User: The target is a DUF2500 domain-containing protein from Bacillota, and the binder is a nanobody, numbered sequentially along its chain.

Target sequence: MRYLYLYSPRLTVDATIVAKRMDITHHHHANPGNAAHHSSSSTCYYVTFQVESGDRMELQVKGNEYGMLVEGDYGKLSFQGTRYLGFERQV

Starting nanobody: QVQLQESGGGLVQAGGSLRLSCAASAANLSSFLVGWYRQAPGKERAAAAAALGNTILYAADSVKGRFTISRDNAKNTVYLQMNSLKPEDTAVYYCAAIYFSGGLLEYWGQGTQVTVSS

Modelled complex:
């Protein structure tokens, strides 16, 4: 399936952050020539935005963005298709 | 797996109206971003209008004021109301749906032809 964002405009909407979550996946890797297993983890960060109608959008964000996106913040959410582009908090 | 089926296309004279339908199976569209995309002969597919729930998030300049999106959640169907149609609106129209939870999912319908004669 082709990515929707290739045909989608960049959109900006007013939104409030209403939830955040991390999805942590653990990996086990066998290391050739070594009796010990190497393990690692990957983390996906998600933020839920609520628009004026009350509808909600959960978008994946980068880890360096996640800590600055705080529940209760109101501002301008920008996205393209399924891709989070940014959030500009209004003070 | 979610399947989308467009209907309501056809031949209409300039100035006329059509309502396209996008019916979904296997998932409830009430929490989806639903967009209508169109591809005219010799052109790339492009967004015409999109809505999240009952909120219109986008309408291309060429269709503003003429196209609106509505939905009937009981029928799991999203509509594109096209008014004041022009020959340049001739295209294959596709609905697409994005589910914004649990690892983003994108679905496309197969398209419905709209032909506007002068």
């Amino acid at each position: 399936m082709r990515y929707l964002y290739l045909y989608s405009p960049r959109l900006t909407v007013d939104a409030t952050i209403v939830a955040k979550r991390m999805d942590i996946t653990h990996h086990h890797h066998a290391n050739p020539g070594n009796a010990a297993h190497h393990s690692s983890s990957s983390t996906c960060y998600y933020v839920t935005f609520q628009v004026e109608s009350g509808d909600r959008m959960e978008l994946q964000v980068k880890g360096n963005e996640y800590g600055m996106l705080v529940e209760g913040d109101y501002g301008k959410l920008s996205f393209q298709g399924t891709r989070y582009l940014g959030f500009e908090r209004q003070v | 797996q979610v399947q989308l089926q467009e209907s309501g296309g056809g031949l209409v004279q300039a100035g006329g109206s059509l309502r396209l339908s996008c019916a979904a199976s296997a998932a409830n569209l009430s929490s989806f971003l639903v967009g209508w995309y169109r591809q005219a002969p010799g052109k790339e597919r492009a967004a015409a209008a999109a809505a999240l729930g009952n909120t219109i998030l986008y309408a291309a300049d060429s269709v503003k004021g003429r196209f609106t999106i509505s939905r009937d959640n009981a029928k799991n169907t999203v509509y594109l109301q096209m008014n004041s149609l022009k020959p340049e609106d001739t295209a294959v129209y596709y609905c697409a749906a994005i589910y914004f939870s649990g690892g983003l999912l994108e679905y496309w319908g197969q398209g419905t032809q709209v032909t506007v004669s002068s």

Advisor: All structures and binding effects here are computed estimates that only experiments could confirm.

User: The first trial puts L52Y in the nanobody's CDR2 and G103L in CDR3. What happens?

Advisor: Predicted affinity decreases. Originally, L52 rests against the target's V51, D55 and M57, while G103 only grazes the target's Y46. With both side chains enlarged, the nanobody cannot be placed reliably. Crowding is plausible, but either substitution could be responsible. The starting design stays.

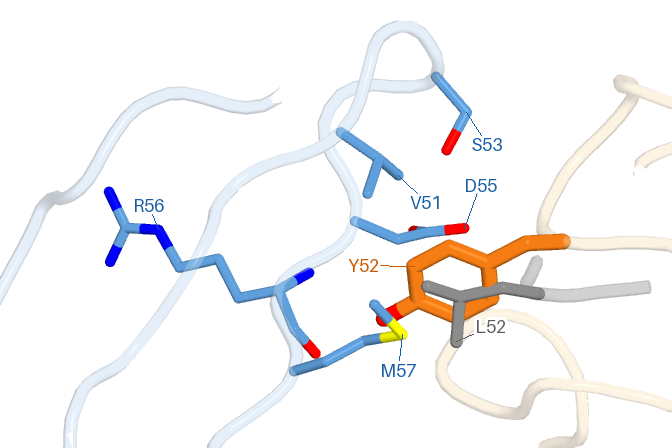
L52Y near the target's V51, D55 and M57, with the old side chain gray, the new one orange and target residues blue. In every panel, a dashed line is a polar contact in that particular model; a bond that most other predictions lack is treated as absent in the text.

User: What about Y58H in CDR2 with E106D in CDR3?

Advisor: Computed binding goes down, and the binding position becomes uncertain. Y58 had covered the target's P9 and L11, and E106 had touched its L4 and T82 while hydrogen bonding to the L4 backbone. Histidine offers less nonpolar surface and aspartate less reach, though their effects cannot be separated here.

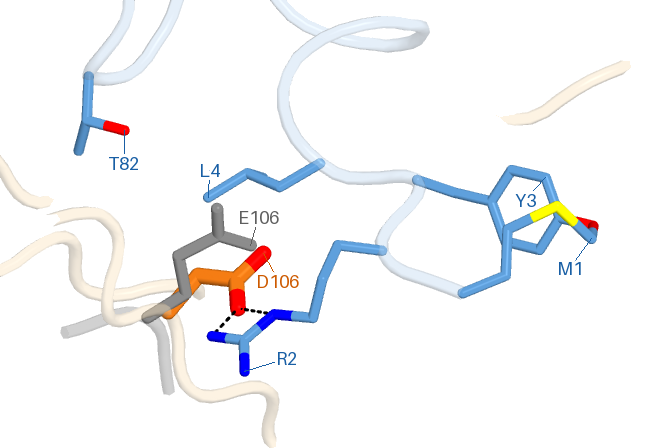
E106D with the target's R2, Y3, L4 and T82.

User: And Y58M alone?

Advisor: Predicted affinity falls, again without a dependable model of the complex. Methionine is hydrophobic but flexible, so I infer that the target's P9 and L11 are better served by tyrosine's broad, rigid ring.

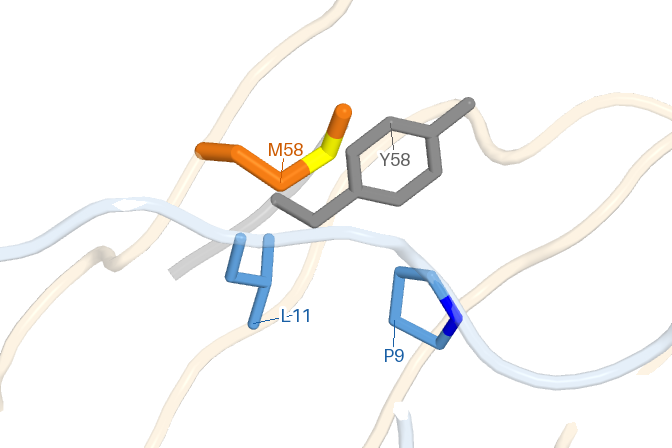
Y58M beside the target's P9 and L11.

User: How does L52F fare with I98R in CDR3?

Advisor: The pair lowers computed binding and leaves the docking unresolved. I98 normally sits against the target's L4, G81 and T82, where a long, charged arginine may fit poorly. Phenylalanine could also crowd the space L52 fills beside the target's V51 and M57. Neither is tested alone.

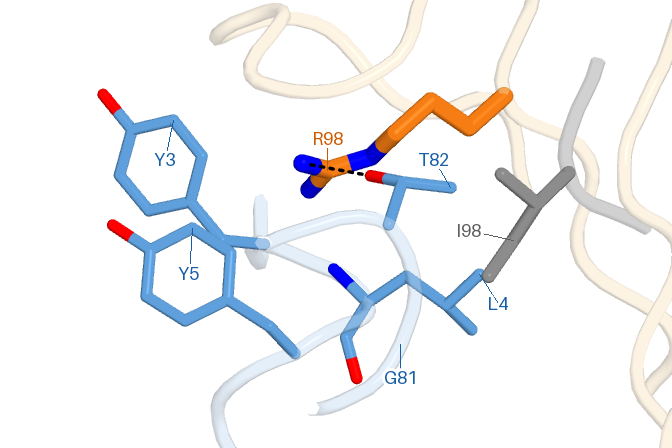
I98R with the target's L4, G81 and T82.

User: What does L104A do in CDR3?

Advisor: Predicted affinity increases greatly. Alanine still touches the target's T82, as leucine did, and over in CDR2 the nanobody's L57 gains contact with the target's V13. Shedding bulk may let the whole nanobody settle more closely. This becomes the best design so far, and the next trial builds on it.

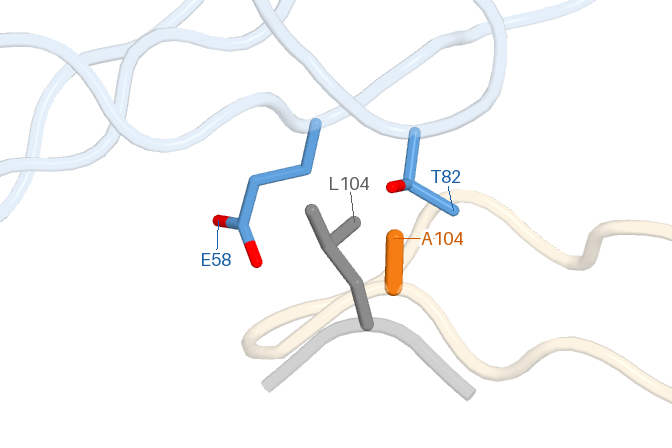
L104A near the target's E58 and T82.

User: Next is G102S, in the same loop.

Advisor: Computed binding drops sharply. G102 makes a backbone hydrogen bond to the target's E58, whereas serine hardly reaches that residue in this model. Glycine allows backbone shapes and close approaches that other residues resist, and the loop may rely on that freedom.

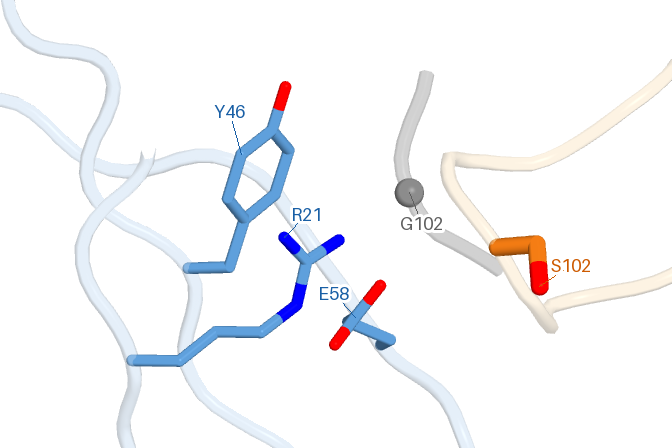
G102S with the target's R21, Y46 and E58.

User: What follows from E106L?

Advisor: A decrease in predicted affinity. Leucine keeps the contact with the target's L4 but has no polar group to hydrogen bond with its backbone, as glutamate does. That loss probably outweighs a contact gained between the nanobody's L52 and the target's V51.

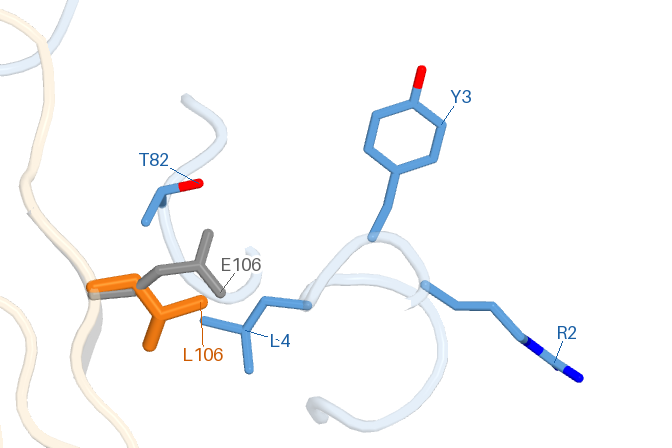
E106L beside the target's R2, Y3, L4 and T82.

User: How about G53H in CDR2?

Advisor: Computed binding goes down. Glycine only brushes the target's D55, while histidine leans on it and forms a hydrogen bond, and the nanobody's L33 gains contact with the target's F79. These additions do not explain the decline; losing glycine's flexibility might.

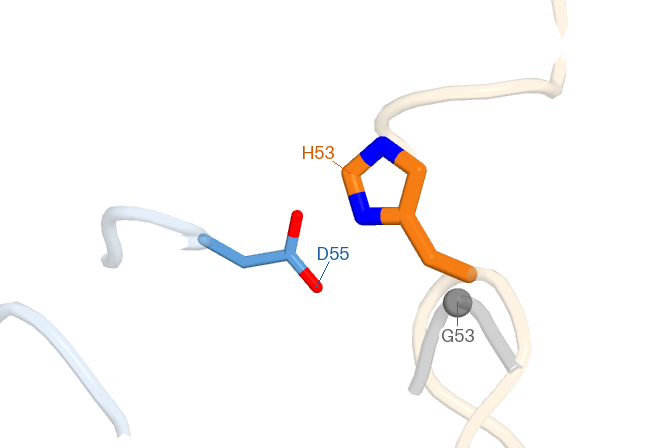
G53H next to the target's D55.

User: And S30K in CDR1?

Advisor: Predicted affinity is essentially unchanged. Like serine, lysine barely approaches the target's D55, so the opposite charges form no salt bridge. The nanobody's L52 picks up the target's V51 without evident benefit. The best design so far still carries only L104A.

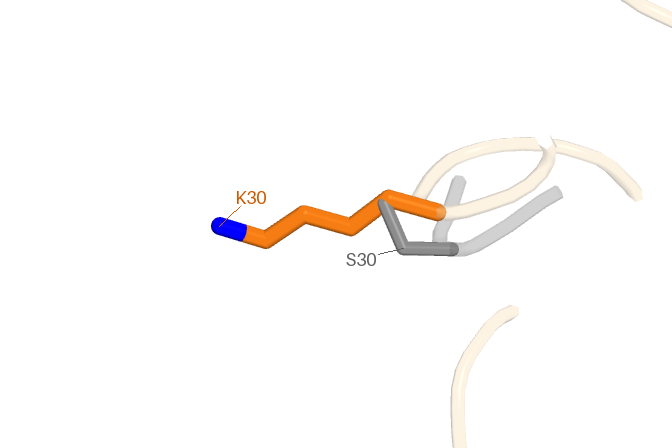
S30K, with no target residue close enough to be drawn.

User: What is the effect of Y58G?

Advisor: Computed binding falls steeply, and no trustworthy arrangement of the complex emerges. Glycine removes the entire side chain that covered the target's P9 and L11. Together with Y58M, this suggests the tyrosine ring helps anchor the nanobody.

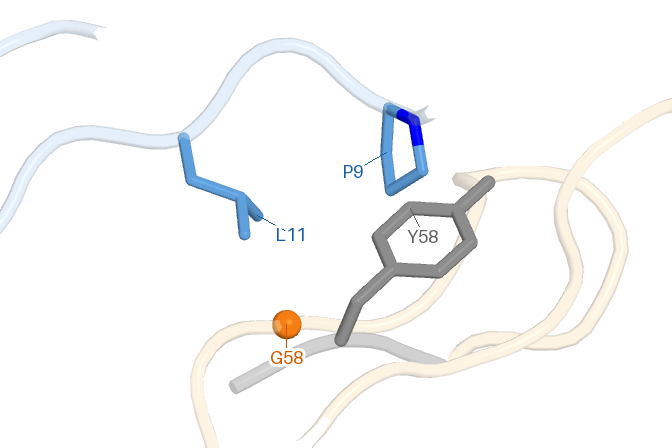
Y58G with the target's P9 and L11.

User: What happens with F100H in CDR3?

Advisor: There is a large decrease in predicted affinity. F100 lies against the target's M57, L59 and F79 and pairs with E58 through a backbone hydrogen bond. Histidine retains that bond and adds one to the target's G81 backbone, but loses F79. The nanobody's L57 also leaves the target's L11 and V13. A polar ring seems a poor match for this hydrophobic patch.

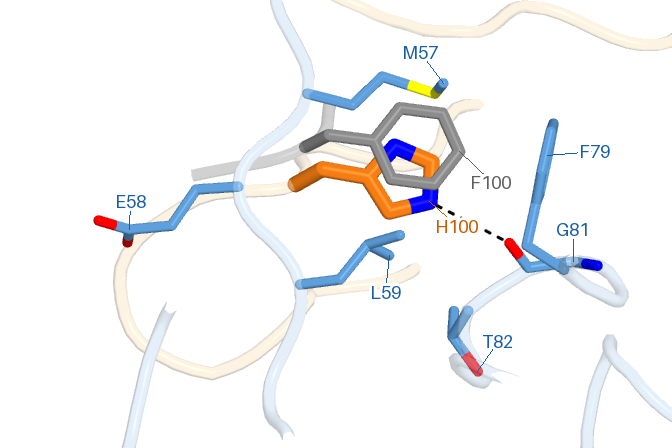
F100H among the target's M57, E58, L59, F79 and G81.

User: What about L29I and V34M together in CDR1?

Advisor: Computed binding goes up. Neither position holds a steady target contact before or after, although the nanobody's L52 gains contact with the target's V51. Other trials gain that contact without improving, so the explanation may lie in the nanobody's internal packing. Neither substitution can be credited alone, and both join L104A in the best design so far.

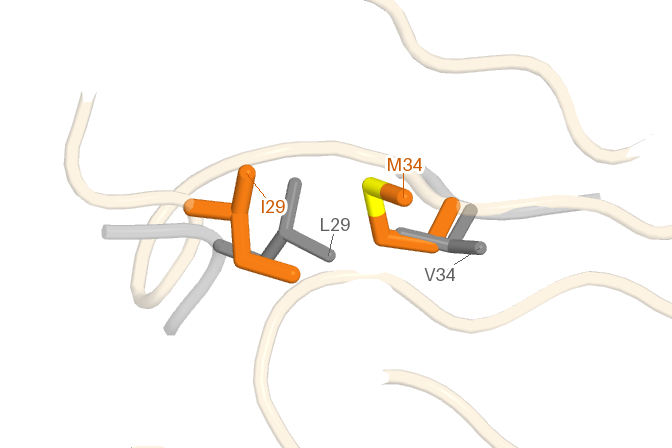
L29I and V34M, with no target residue near enough to be drawn.

User: What does G102S do on this new background?

Advisor: Predicted affinity again decreases greatly. This time serine preserves the backbone hydrogen bond to the target's E58, so losing that bond cannot explain both results. A need for glycine's small size or backbone freedom fits better.

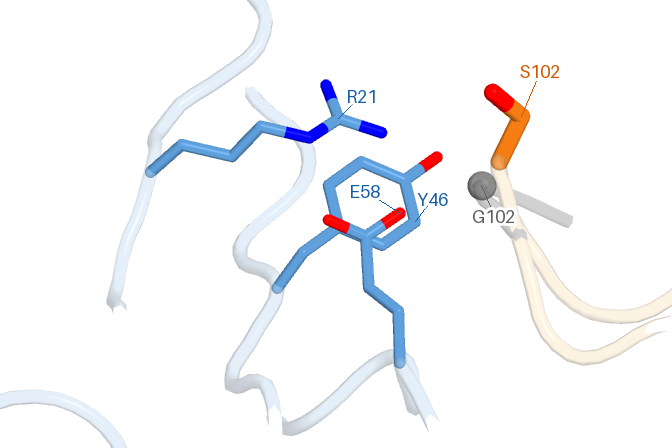
G102S near the target's R21, Y46 and E58.

User: And G53L combined with G103E?

Advisor: Computed binding goes far down. Leucine presses against the target's D55, which glycine only skimmed, and position 103 remains barely in touch with the target's Y46. The nanobody's L57 loses the target's V13. Replacing either glycine could distort a loop; the first possibility agrees with G53H, but this pair cannot settle it.

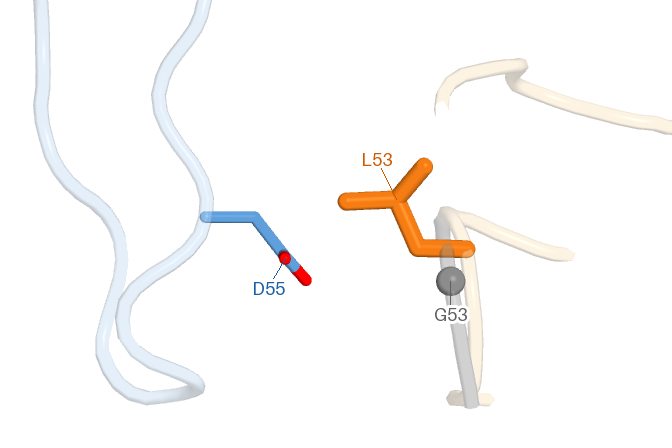
G53L beside the target's D55.

User: How do I98V and F100D fare together?

Advisor: Predicted affinity decreases substantially. Valine keeps the target's L4 and T82 but misses G81. Aspartate gives up phenylalanine's contacts with the target's M57, L59 and F79, along with the backbone bond to E58. The nanobody's A47 and L57 lose the target's P9 and V13, respectively, and new CDR2 contacts with the target's S53, D55 and R56 do not compensate. A charge in the hydrophobic patch is a likely problem, though it is not isolated.

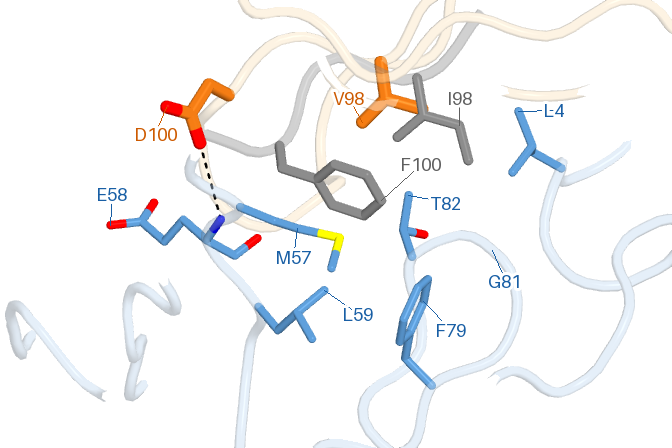
F100D and I98V with the target's L4, M57, E58, L59, F79 and T82.

User: What comes of L57F in CDR2 with S101Y in CDR3?

Advisor: A steep fall in computed binding. L57 touched the target's L11 and V13, but phenylalanine finds no stable contact. The nanobody's I56 moves onto the target's V13 and V51, while L52 loses V51 and D55. Position 101 stays marginal to the target's E58. CDR2 appears to rearrange, though either substitution could contribute.

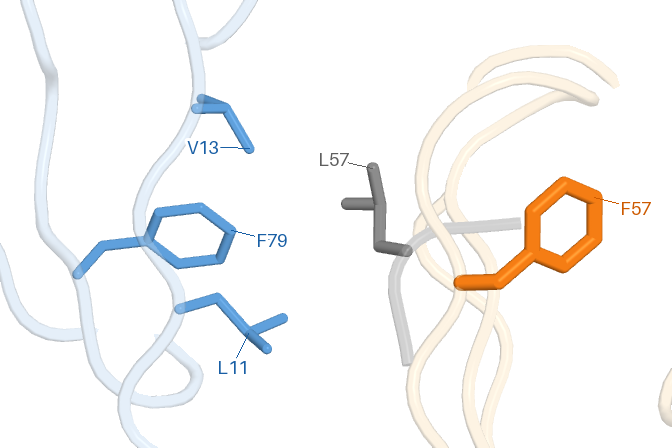
L57F with the target's L11, V13 and F79.

User: What about E106W?

Advisor: Predicted affinity goes down markedly. Tryptophan spreads over the target's L4, G81 and T82 but gives up glutamate's Y3 contact and its hydrogen bond to the L4 backbone. The nanobody's I98 loses the target's L4, and its W108 loses Y7. The large ring seems to displace its neighbors while sacrificing the same bond as E106L.

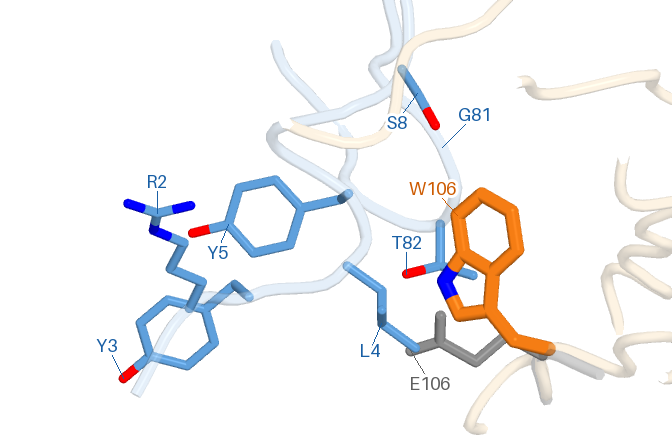
E106W near the target's Y3, L4, G81 and T82.

User: And A104N?

Advisor: Computed binding declines. Asparagine keeps alanine's contact with the target's T82 and adds a hydrogen bond to its backbone, so the contacts alone do not account for this. Since alanine also outperforms leucine, small size appears to matter most here.

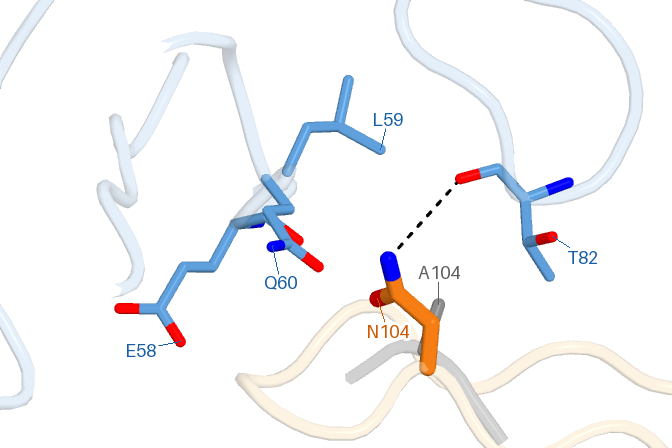
A104N with the target's E58, L59, Q60 and T82.

User: What does L33F do in CDR1?

Advisor: Predicted affinity increases. Leucine scarcely reached the target's F79, whereas phenylalanine lies against both F79 and L11. The nanobody's framework Y37 also gains packing with the target's S8. The larger ring probably fills spare room on a hydrophobic surface, and the substitution is kept.

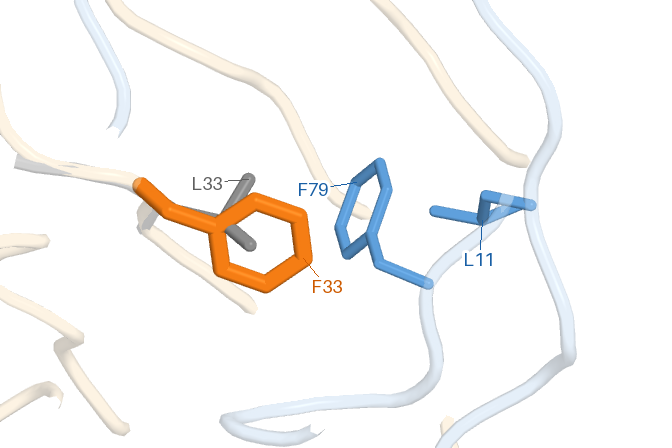
L33F beside the target's L11 and F79.

User: Which design is best overall?

Advisor: The one carrying L29I, L33F, V34M and L104A. Its computed binding is far above the starting design's, and its interface is modelled with confidence.

Final nanobody: QVQLQESGGGLVQAGGSLRLSCAASAANISSFFMGWYRQAPGKERAAAAAALGNTILYAADSVKGRFTISRDNAKNTVYLQMNSLKPEDTAVYYCAAIYFSGGALEYWGQGTQVTVSS

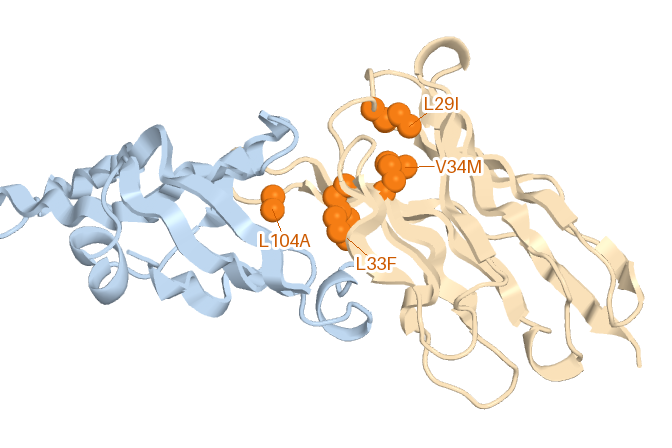
The final complex, with the target pale blue, the nanobody pale orange and side chains that differ from the start as orange spheres.

User: What does this target want from a binder?

Advisor: The predictions favor well-fitted hydrophobic side chains across the target's strands. That means the nanobody's F100 against M57, L59 and F79, its F33 against L11 and F79, and its Y58 over P9 and L11. The nanobody's aliphatic L52, L57 and I98 complete the packing, though they were changed only in pairs with other substitutions.

Near the target's N-terminus, the nanobody's framework Y37, R45, A47 and W108 hold the stretch from M1 to P9, but were never varied. The predictions favor glutamate at nanobody position 106, where it hydrogen bonds to the target's L4 backbone. Backbone bonds from the nanobody's F100 and G102 secure the target's E58.

Elsewhere on the nanobody, they favor small residues, with glycine at 53 and 102 and alanine at 104, and they favor I29 and M34 as a pair. They disfavor polar residues at 100, removing the tyrosine at 58, hydrophobic replacements at 106, and added bulk at 53 or 104, even when it brings a new hydrogen bond.